Changes to a minibinder for a Panagrolaimus arrestin-like protein

The target is an arrestin-like N-terminal domain-containing protein from Panagrolaimus.

Target sequence: MSNLQLILDEPSATFFPLSPVNGQLIFESIDPIKVKNITIKLFGKAEVKFSEEINGKLEIFADEEIIIEKDFELWSRIDNEKLAAGKHDFSFKFILPEQCPPSFIGEKGNINYKLIAKVDVSGEDLEVEEIITVSPMTYISTNSPVICTTVFNDVNITVSN

Starting binder: SEDEPLAAGLQQFINDHAEFLYEWAMAEAGDEDVDEEELERLAYRQARRDILPGFSRLAPYLN

Backbone model:
């Protein structure tokens, strides 16, 4: 009997661009088990998907683009060793890119991010997913008269305090 | 072709995302006095930057 659990350092599972996404992957088994490797992936995708009636027929239109797909191997088997019985804790760290569109669900499309952890066991893999939310990086602040323009401006921003 | 209906859908996706960004920015501003027309324009520009690079094949159909 085995258990696999993803725990984020940030319990809200909500992050800004450039921020770290840190946590622990906890794998527990009653018996020693032949594990090939343990991996974690940060996956983000933008998707346009909708249907329209054209000439009396329902047509489905879809396109997608991967925003981020970054993999780490947290552990791998050496020779034919078995992973010992008990609880194993693996730290992971991702950094969100600067150009990391906010999570969004709309009528015609969506932007979504998740973590995917896998324990590769002969015959039957264990997998868990954790949805994370990317918030807009920018905001309006009471402390600067130009903050409204800096929320969405290019790199030529002049900051005054 | 399939690209023109997709591009129309993508334009609506951009518009919806811009509205989301605008509403988010208005909520963050709270009681602050902001130029709402400028904020709306900036939100649309940001939504295009967020979305269009991921759909470069469709970009020509949006112009």

All structures and binding changes here come from a computational model that scores predicted interfaces, and none is measured.

The first candidate carries Q12S, and predicted affinity falls. Q12, in the binder's first helix, lies against target loop residue K108. Serine keeps that contact, and binder E28 picks up target T138. A shorter side chain may cover less of the lysine, but the contacts do not clearly explain the drop. The starting design remains the parent.

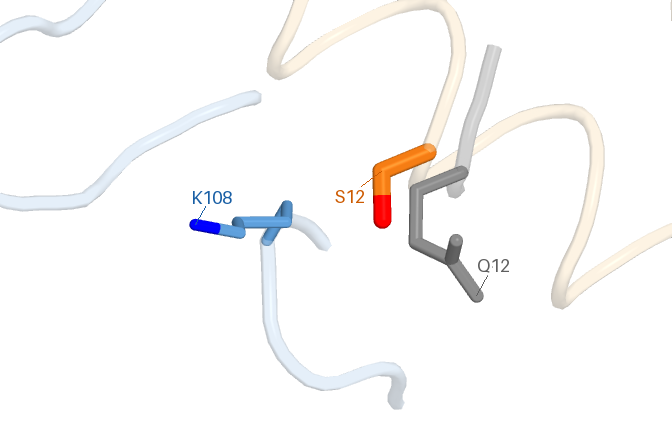
Q12S beside target K108, with the old side chain gray, the new one orange and target residues blue. Here and below, any dashes link polar atoms that lie close in one sampled model; some don't hold up in repeat predictions, and the text doesn't count them.

F20Y is predicted to be harmless, though no real improvement. In the first helix, tyrosine meets target F104 and P136 just as phenylalanine does, while binder E32 gains target N143. The ring seems to do the same job with or without a hydroxyl. The parent keeps F20.

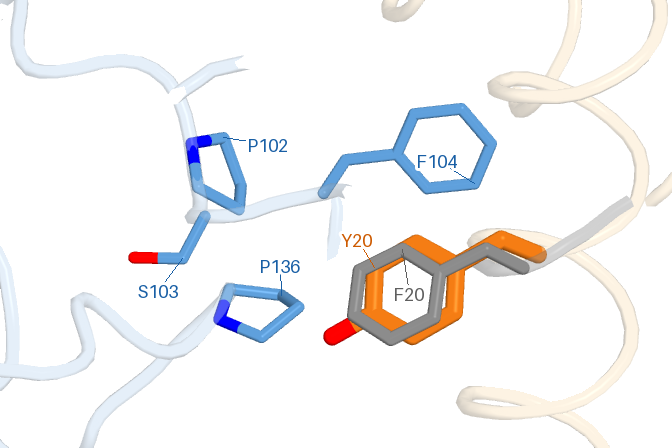
F20Y with target P102, S103, F104 and P136.

L58M is predicted to diminish binding sharply. L58, in the third helix, only grazes target D63, whereas methionine rests against both D63 and F50 of the target. Elsewhere, binder F13 loses target I111 and binder R49 loses its salt bridge to target D154. Accommodating the longer side chain may unsettle these other contacts. The change is dropped.

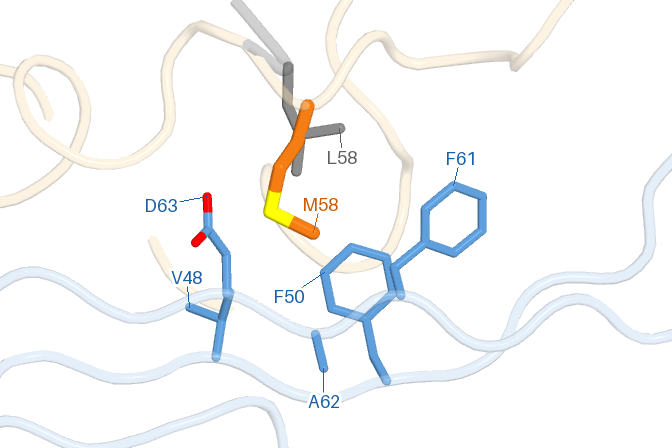
L58M with target V48, F50, F61, A62 and D63, the old binder overlaid on the new pose.

With L6Q, Q12I and L39F together, the candidate is far inferior by the score. The model cannot place it reliably, so there are no new contacts to read. In the parent, L6 sits against target F61, A62 and D63, Q12 against target K108, and second-helix L39 against target F152. A polar glutamine could be a poor match for the F61 ring, but the three changes cannot be separated. None is kept.

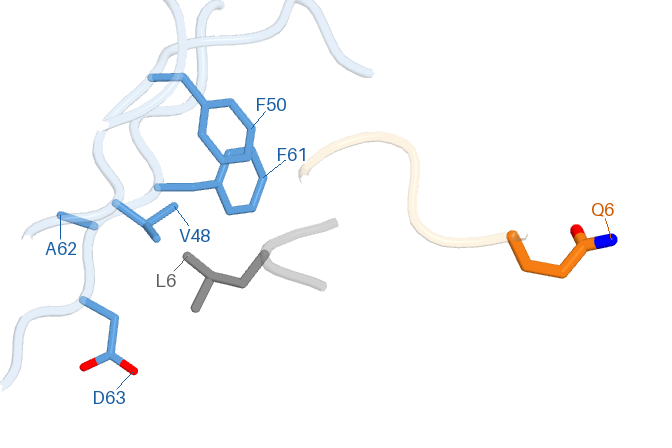
L6Q with target V48, F50, F61, A62 and D63, the variant superimposed on the parent's pose.

The combination E2K, F20M and F55Y is expected to hurt badly, and it also yields no dependable binding geometry. In the parent, E2 brushes target F61, F20 covers target F104 and P136, and loop residue F55 lies across target A46, E47, V48 and D63 through E65. Removing one ring or putting a hydroxyl on the other might disrupt this packing, although neither is tested alone. The parent stands.

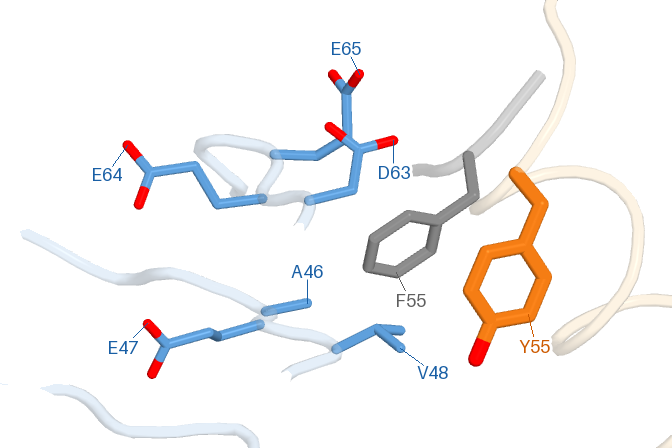
F55Y with target A46, E47, V48, D63, E64 and E65, the variant superimposed on the parent's pose.

Predicted affinity falls steeply with L58S. Serine makes no consistent contact with the target. The backbone of binder G9 gains a hydrogen bond to target E52, but binder P5 and L6 both leave target F61, and binder F13 again loses target I111. Since methionine also fares poorly, leucine's shape may help seat the binder even though its direct contact is light. L58 stays.

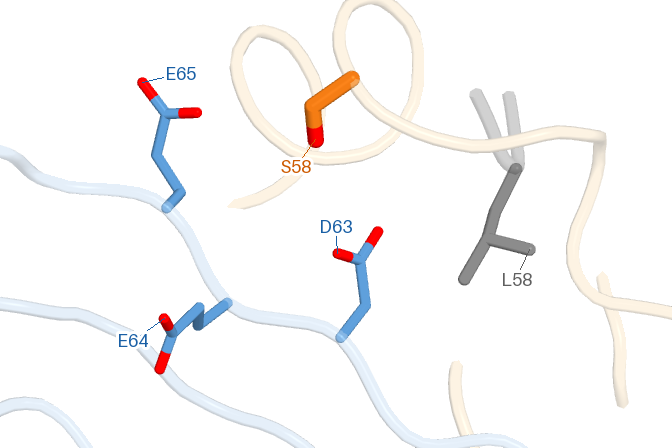
L58S with target D63, E64 and E65, the old binder overlaid on the new pose.

L6Y is predicted to be harmful. Tyrosine keeps target F61 and D63, trades target A62 for F50, and hydrogen bonds to D63. Binder P5 also reaches target I54, but binder F13 loses target I111. The bulky ring may gain its local contacts at the expense of the fit farther along the first helix. The parent retains leucine.

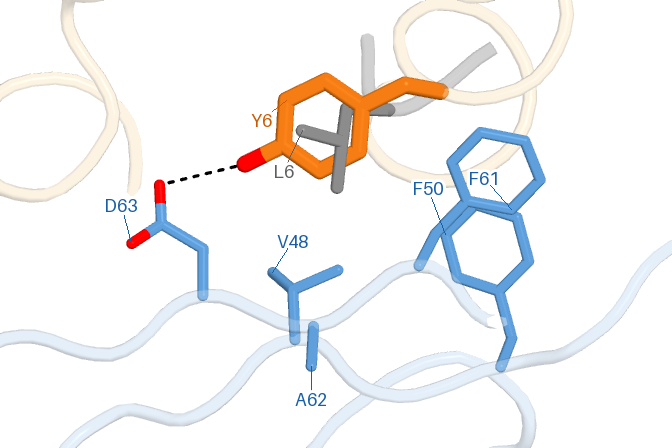
L6Y with target V48, F50, F61, A62 and D63.

P5K is predicted to boost binding. Proline, near the start of the first helix, lies against target F61. Lysine preserves that contact and adds a salt bridge to target E52. It plausibly suits the site because its hydrocarbon stem can rest on the ring while its positive tip reaches the acidic strand residue. This candidate becomes the parent.

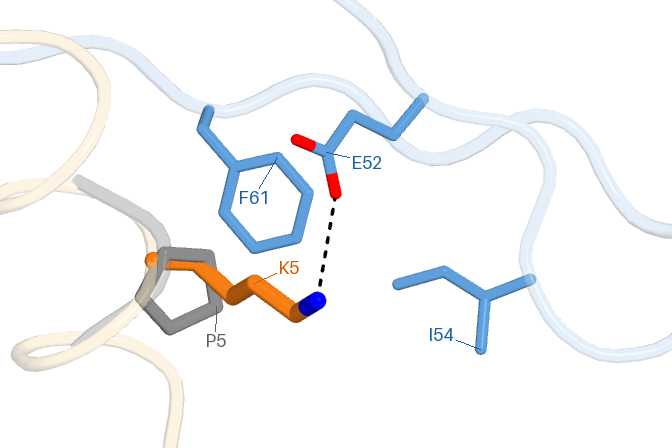
P5K with target E52, I54 and F61.

Combining L6I, A43M and D50L makes predicted affinity fall a long way, and the complex is too uncertain to inspect. In the parent, L6 contacts target F61 and A62, while second-helix residues A43 and D50 contact target F152 and P101, respectively. The changes alter branching, add bulk and remove a charge, and any of these could be responsible. All are discarded.

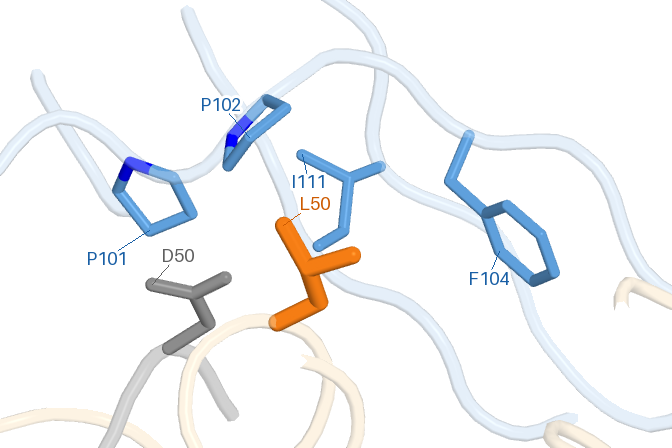
D50L with target P101, P102, F104 and I111, the variant superimposed on the parent's pose.

F13Y is predicted to be very harmful. F13, midway along the first helix, nestles among target V48, F104 and K108 through I111. Tyrosine keeps F104 and G109 and reaches G106, but gives up the rest, including nonpolar V48 and I111. Binder F20 also loses target P136, and binder A43 loses target F152. This site appears to have little room for a hydroxyl, unlike the one around binder position 20. F13 is retained.

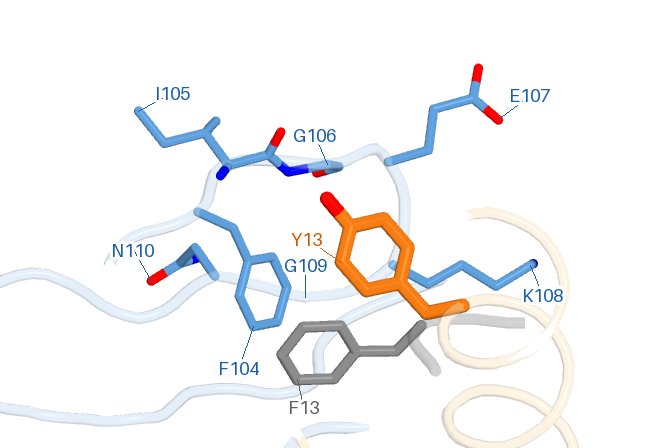
F13Y with target F104, I105, G106, E107, K108, G109 and N110.

The D50F candidate is inferior by the score. Where aspartate touches target P101, the ring spreads over target Q99, P101, P102 and V151. Binder H17 moves from target P102 to I111, binder F20 gains target P102, and binder W24 gains target M137, but the salt bridge from binder R49 to target D154 disappears. The extra nonpolar contact apparently does not make up for the rearrangement or the missing charge. The parent is unchanged.

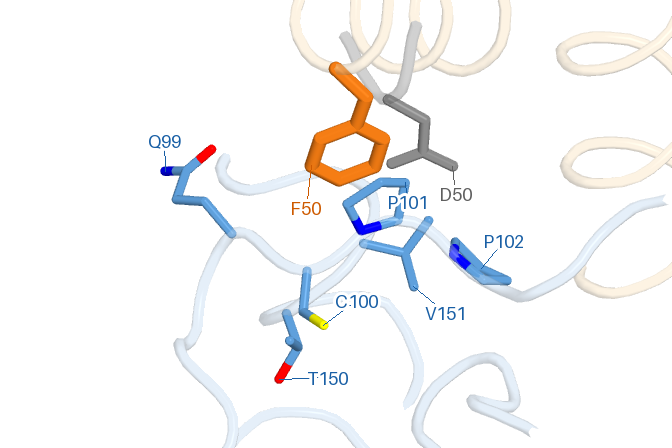
D50F with target Q99, C100, P101, P102, T150 and V151.

With W24R, predicted affinity rises. The first-helix tryptophan lies against target S135 and P136 and hydrogen bonds to T138. Arginine instead bonds to the T138 backbone, and the binder settles into a different position. Binder A25 and E28 gain target I140 and Y139, respectively. Binder F13 exchanges target V48 and K108 for G106, and binder H17 loses target P102. A flexible polar side chain may let this end of the helix sit better along the target loop, so the gain need not come from the hydrogen bond itself. R24 joins K5 in the new parent.

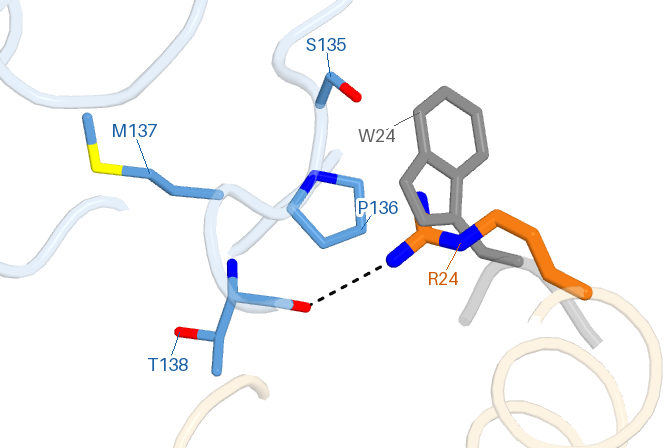
W24R with target S135, P136, M137 and T138.

D50Q is expected to hurt considerably. Glutamine contacts target P102, as aspartate does in the current parent, yet the binder moves. Its R24, A25 and E28 lose their contacts with target T138, I140 and Y139, the arrangement that came with W24R. Every replacement tried at position 50 is uncharged and belongs to an inferior candidate, which suggests that aspartate's charge or compact size helps position the binder. D50 stays.

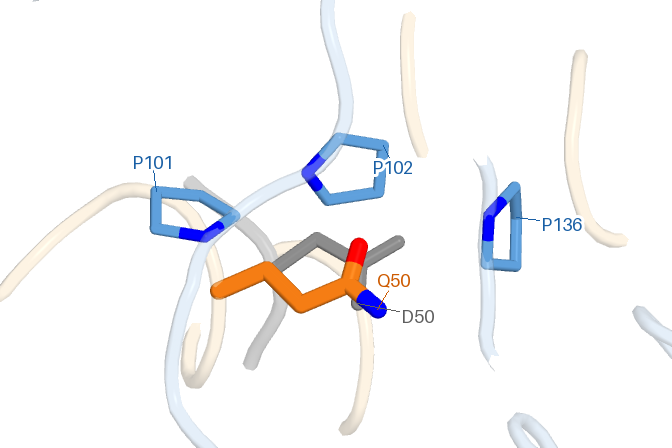
D50Q with target P101, P102 and P136.

Together, L21F, R24Y and E32F are predicted to diminish binding greatly. Binder position 21 switches from target P136 to P102, and Y24 leaves the target T138 backbone to rest on P136 and bond to its backbone. Loop residue E32 has no lasting target contact, whereas F32 reaches target V159, S160 and N161. The binder reorients, with its F13 trading target G106 for K108 and its F20 gaining target P102 and P136. Binder L6 loses target D63, and binder A25 loses target I140. The added rings may draw the binder into a poorer fit, but no single one can be blamed. None is carried forward.

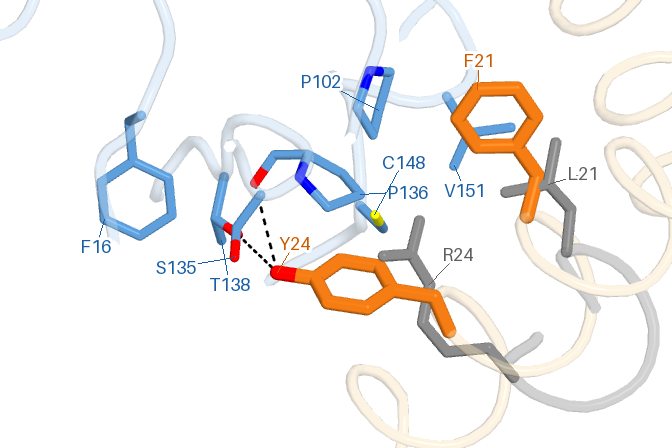
R24Y and L21F with target F16, P102, S135, P136, T138, C148 and V151.

D35E leaves predicted affinity about level. Either acid, in the loop between the first two helices, only skims target T142. Binder R24 loses its bond to the target T138 backbone at no evident cost, hinting that this bond is dispensable. The parent keeps D35.

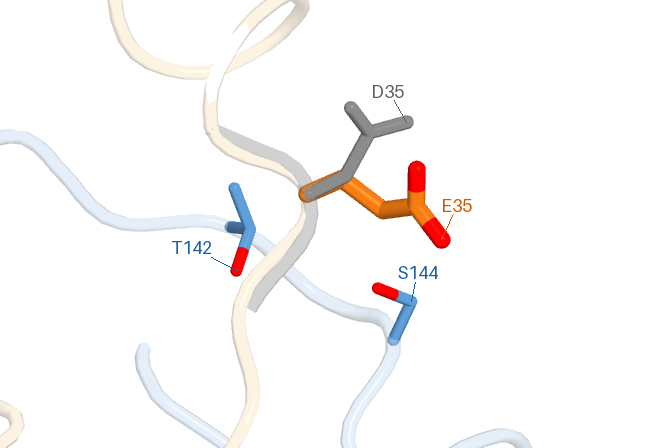
D35E with target T142 and S144, the old binder overlaid on the new pose.

The candidate with Q12S, H17Y and S56T is superior by the score. S12 has only a faint contact with target K108. Y17 keeps histidine's contact with target F104 and adds P102, a nonpolar pair well suited to a larger ring. In the loop after the second helix, T56 preserves serine's backbone and side-chain hydrogen bonds to target E65 and also nestles against it, presumably through its extra methyl. The bond from binder R24 to target T138 is again lost. Q12S alone is predicted to hurt the starting design, so H17Y and S56T are likelier sources of the gain, though neither is isolated. All three changes enter the parent.

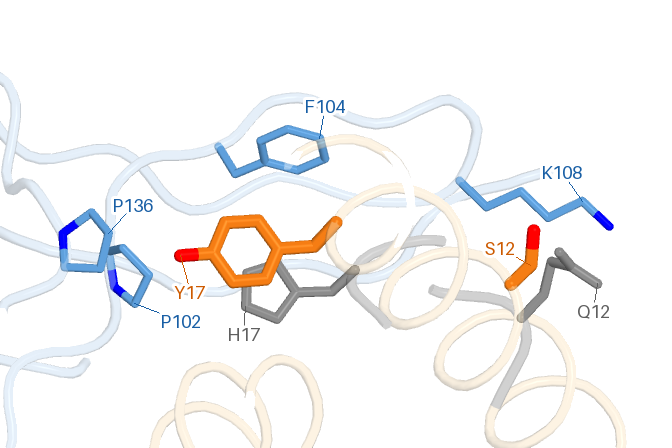
H17Y and Q12S with target P102, F104, K108 and P136.

L42M, A43K and R45G, all in the second helix, are together predicted to be harmless but no help. In the parent, L42 grazes target I140, S141 and T142, A43 grazes I140, and R45 has no regular partner. None of the replacements holds a target contact. Binder A25 and L39 lose target I140, and binder E38 loses target T142. The flat outcome suggests that this edge of the interface has some slack. The parent is kept.

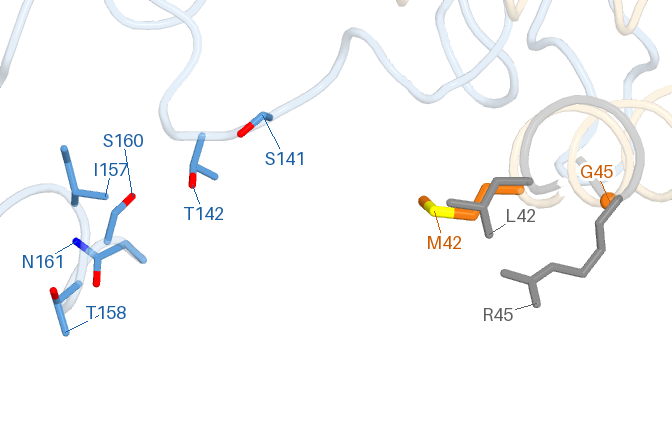
L42M and R45G with target S141, T142, I157, T158, S160 and N161.

The best design overall carries P5K, Q12S, H17Y, W24R and S56T. Its predicted binding is far better than the start's, and its interface is modelled with confidence.

Final binder: SEDEKLAAGLQSFINDYAEFLYERAMAEAGDEDVDEEELERLAYRQARRDILPGFTRLAPYLN

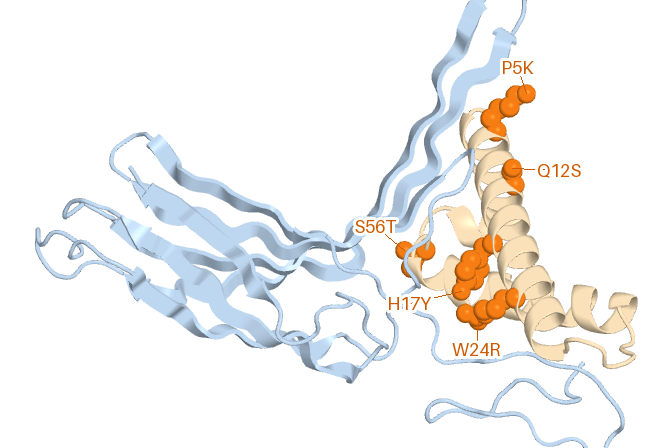
The whole final complex, with the target pale blue, the binder pale orange and side chains that differ from the start as orange spheres.

The predictions favor a first helix that matches the target's nonpolar patches closely. Binder F13 belongs against target F104, G106 and G109 through I111, with no added hydroxyl. Rings at binder 17 and 20 cover target F104, with Y17 also reaching P102, and position 20 accepts phenylalanine or tyrosine. Near target F61, the preference is for leucine at binder 6, supported by binder L10 on target V48, and for a lysine at binder 5 that pairs with target E52. Arginine is favored over tryptophan at binder 24, even though its hydrogen bond does not persist.

Farther along the chain, the favored design keeps a compact acid at binder 50 beside target P102, and phenylalanine at binder 55 over target A46, E47, V48 and I111. A small hydroxyl side chain at binder 56 bonds to target E65, binder R57 pairs with target D63, and binder 58 remains leucine. Binder A25, E28, E38, L39 and Q46 line target T138 through T142, where the fit appears more forgiving. The predictions argue against tyrosine at binder 6 or 13, neutral replacements for D50, and methionine or serine for L58. They also discourage adding bulk simply to touch more of the target, since such gains repeatedly come with losses elsewhere in the interface.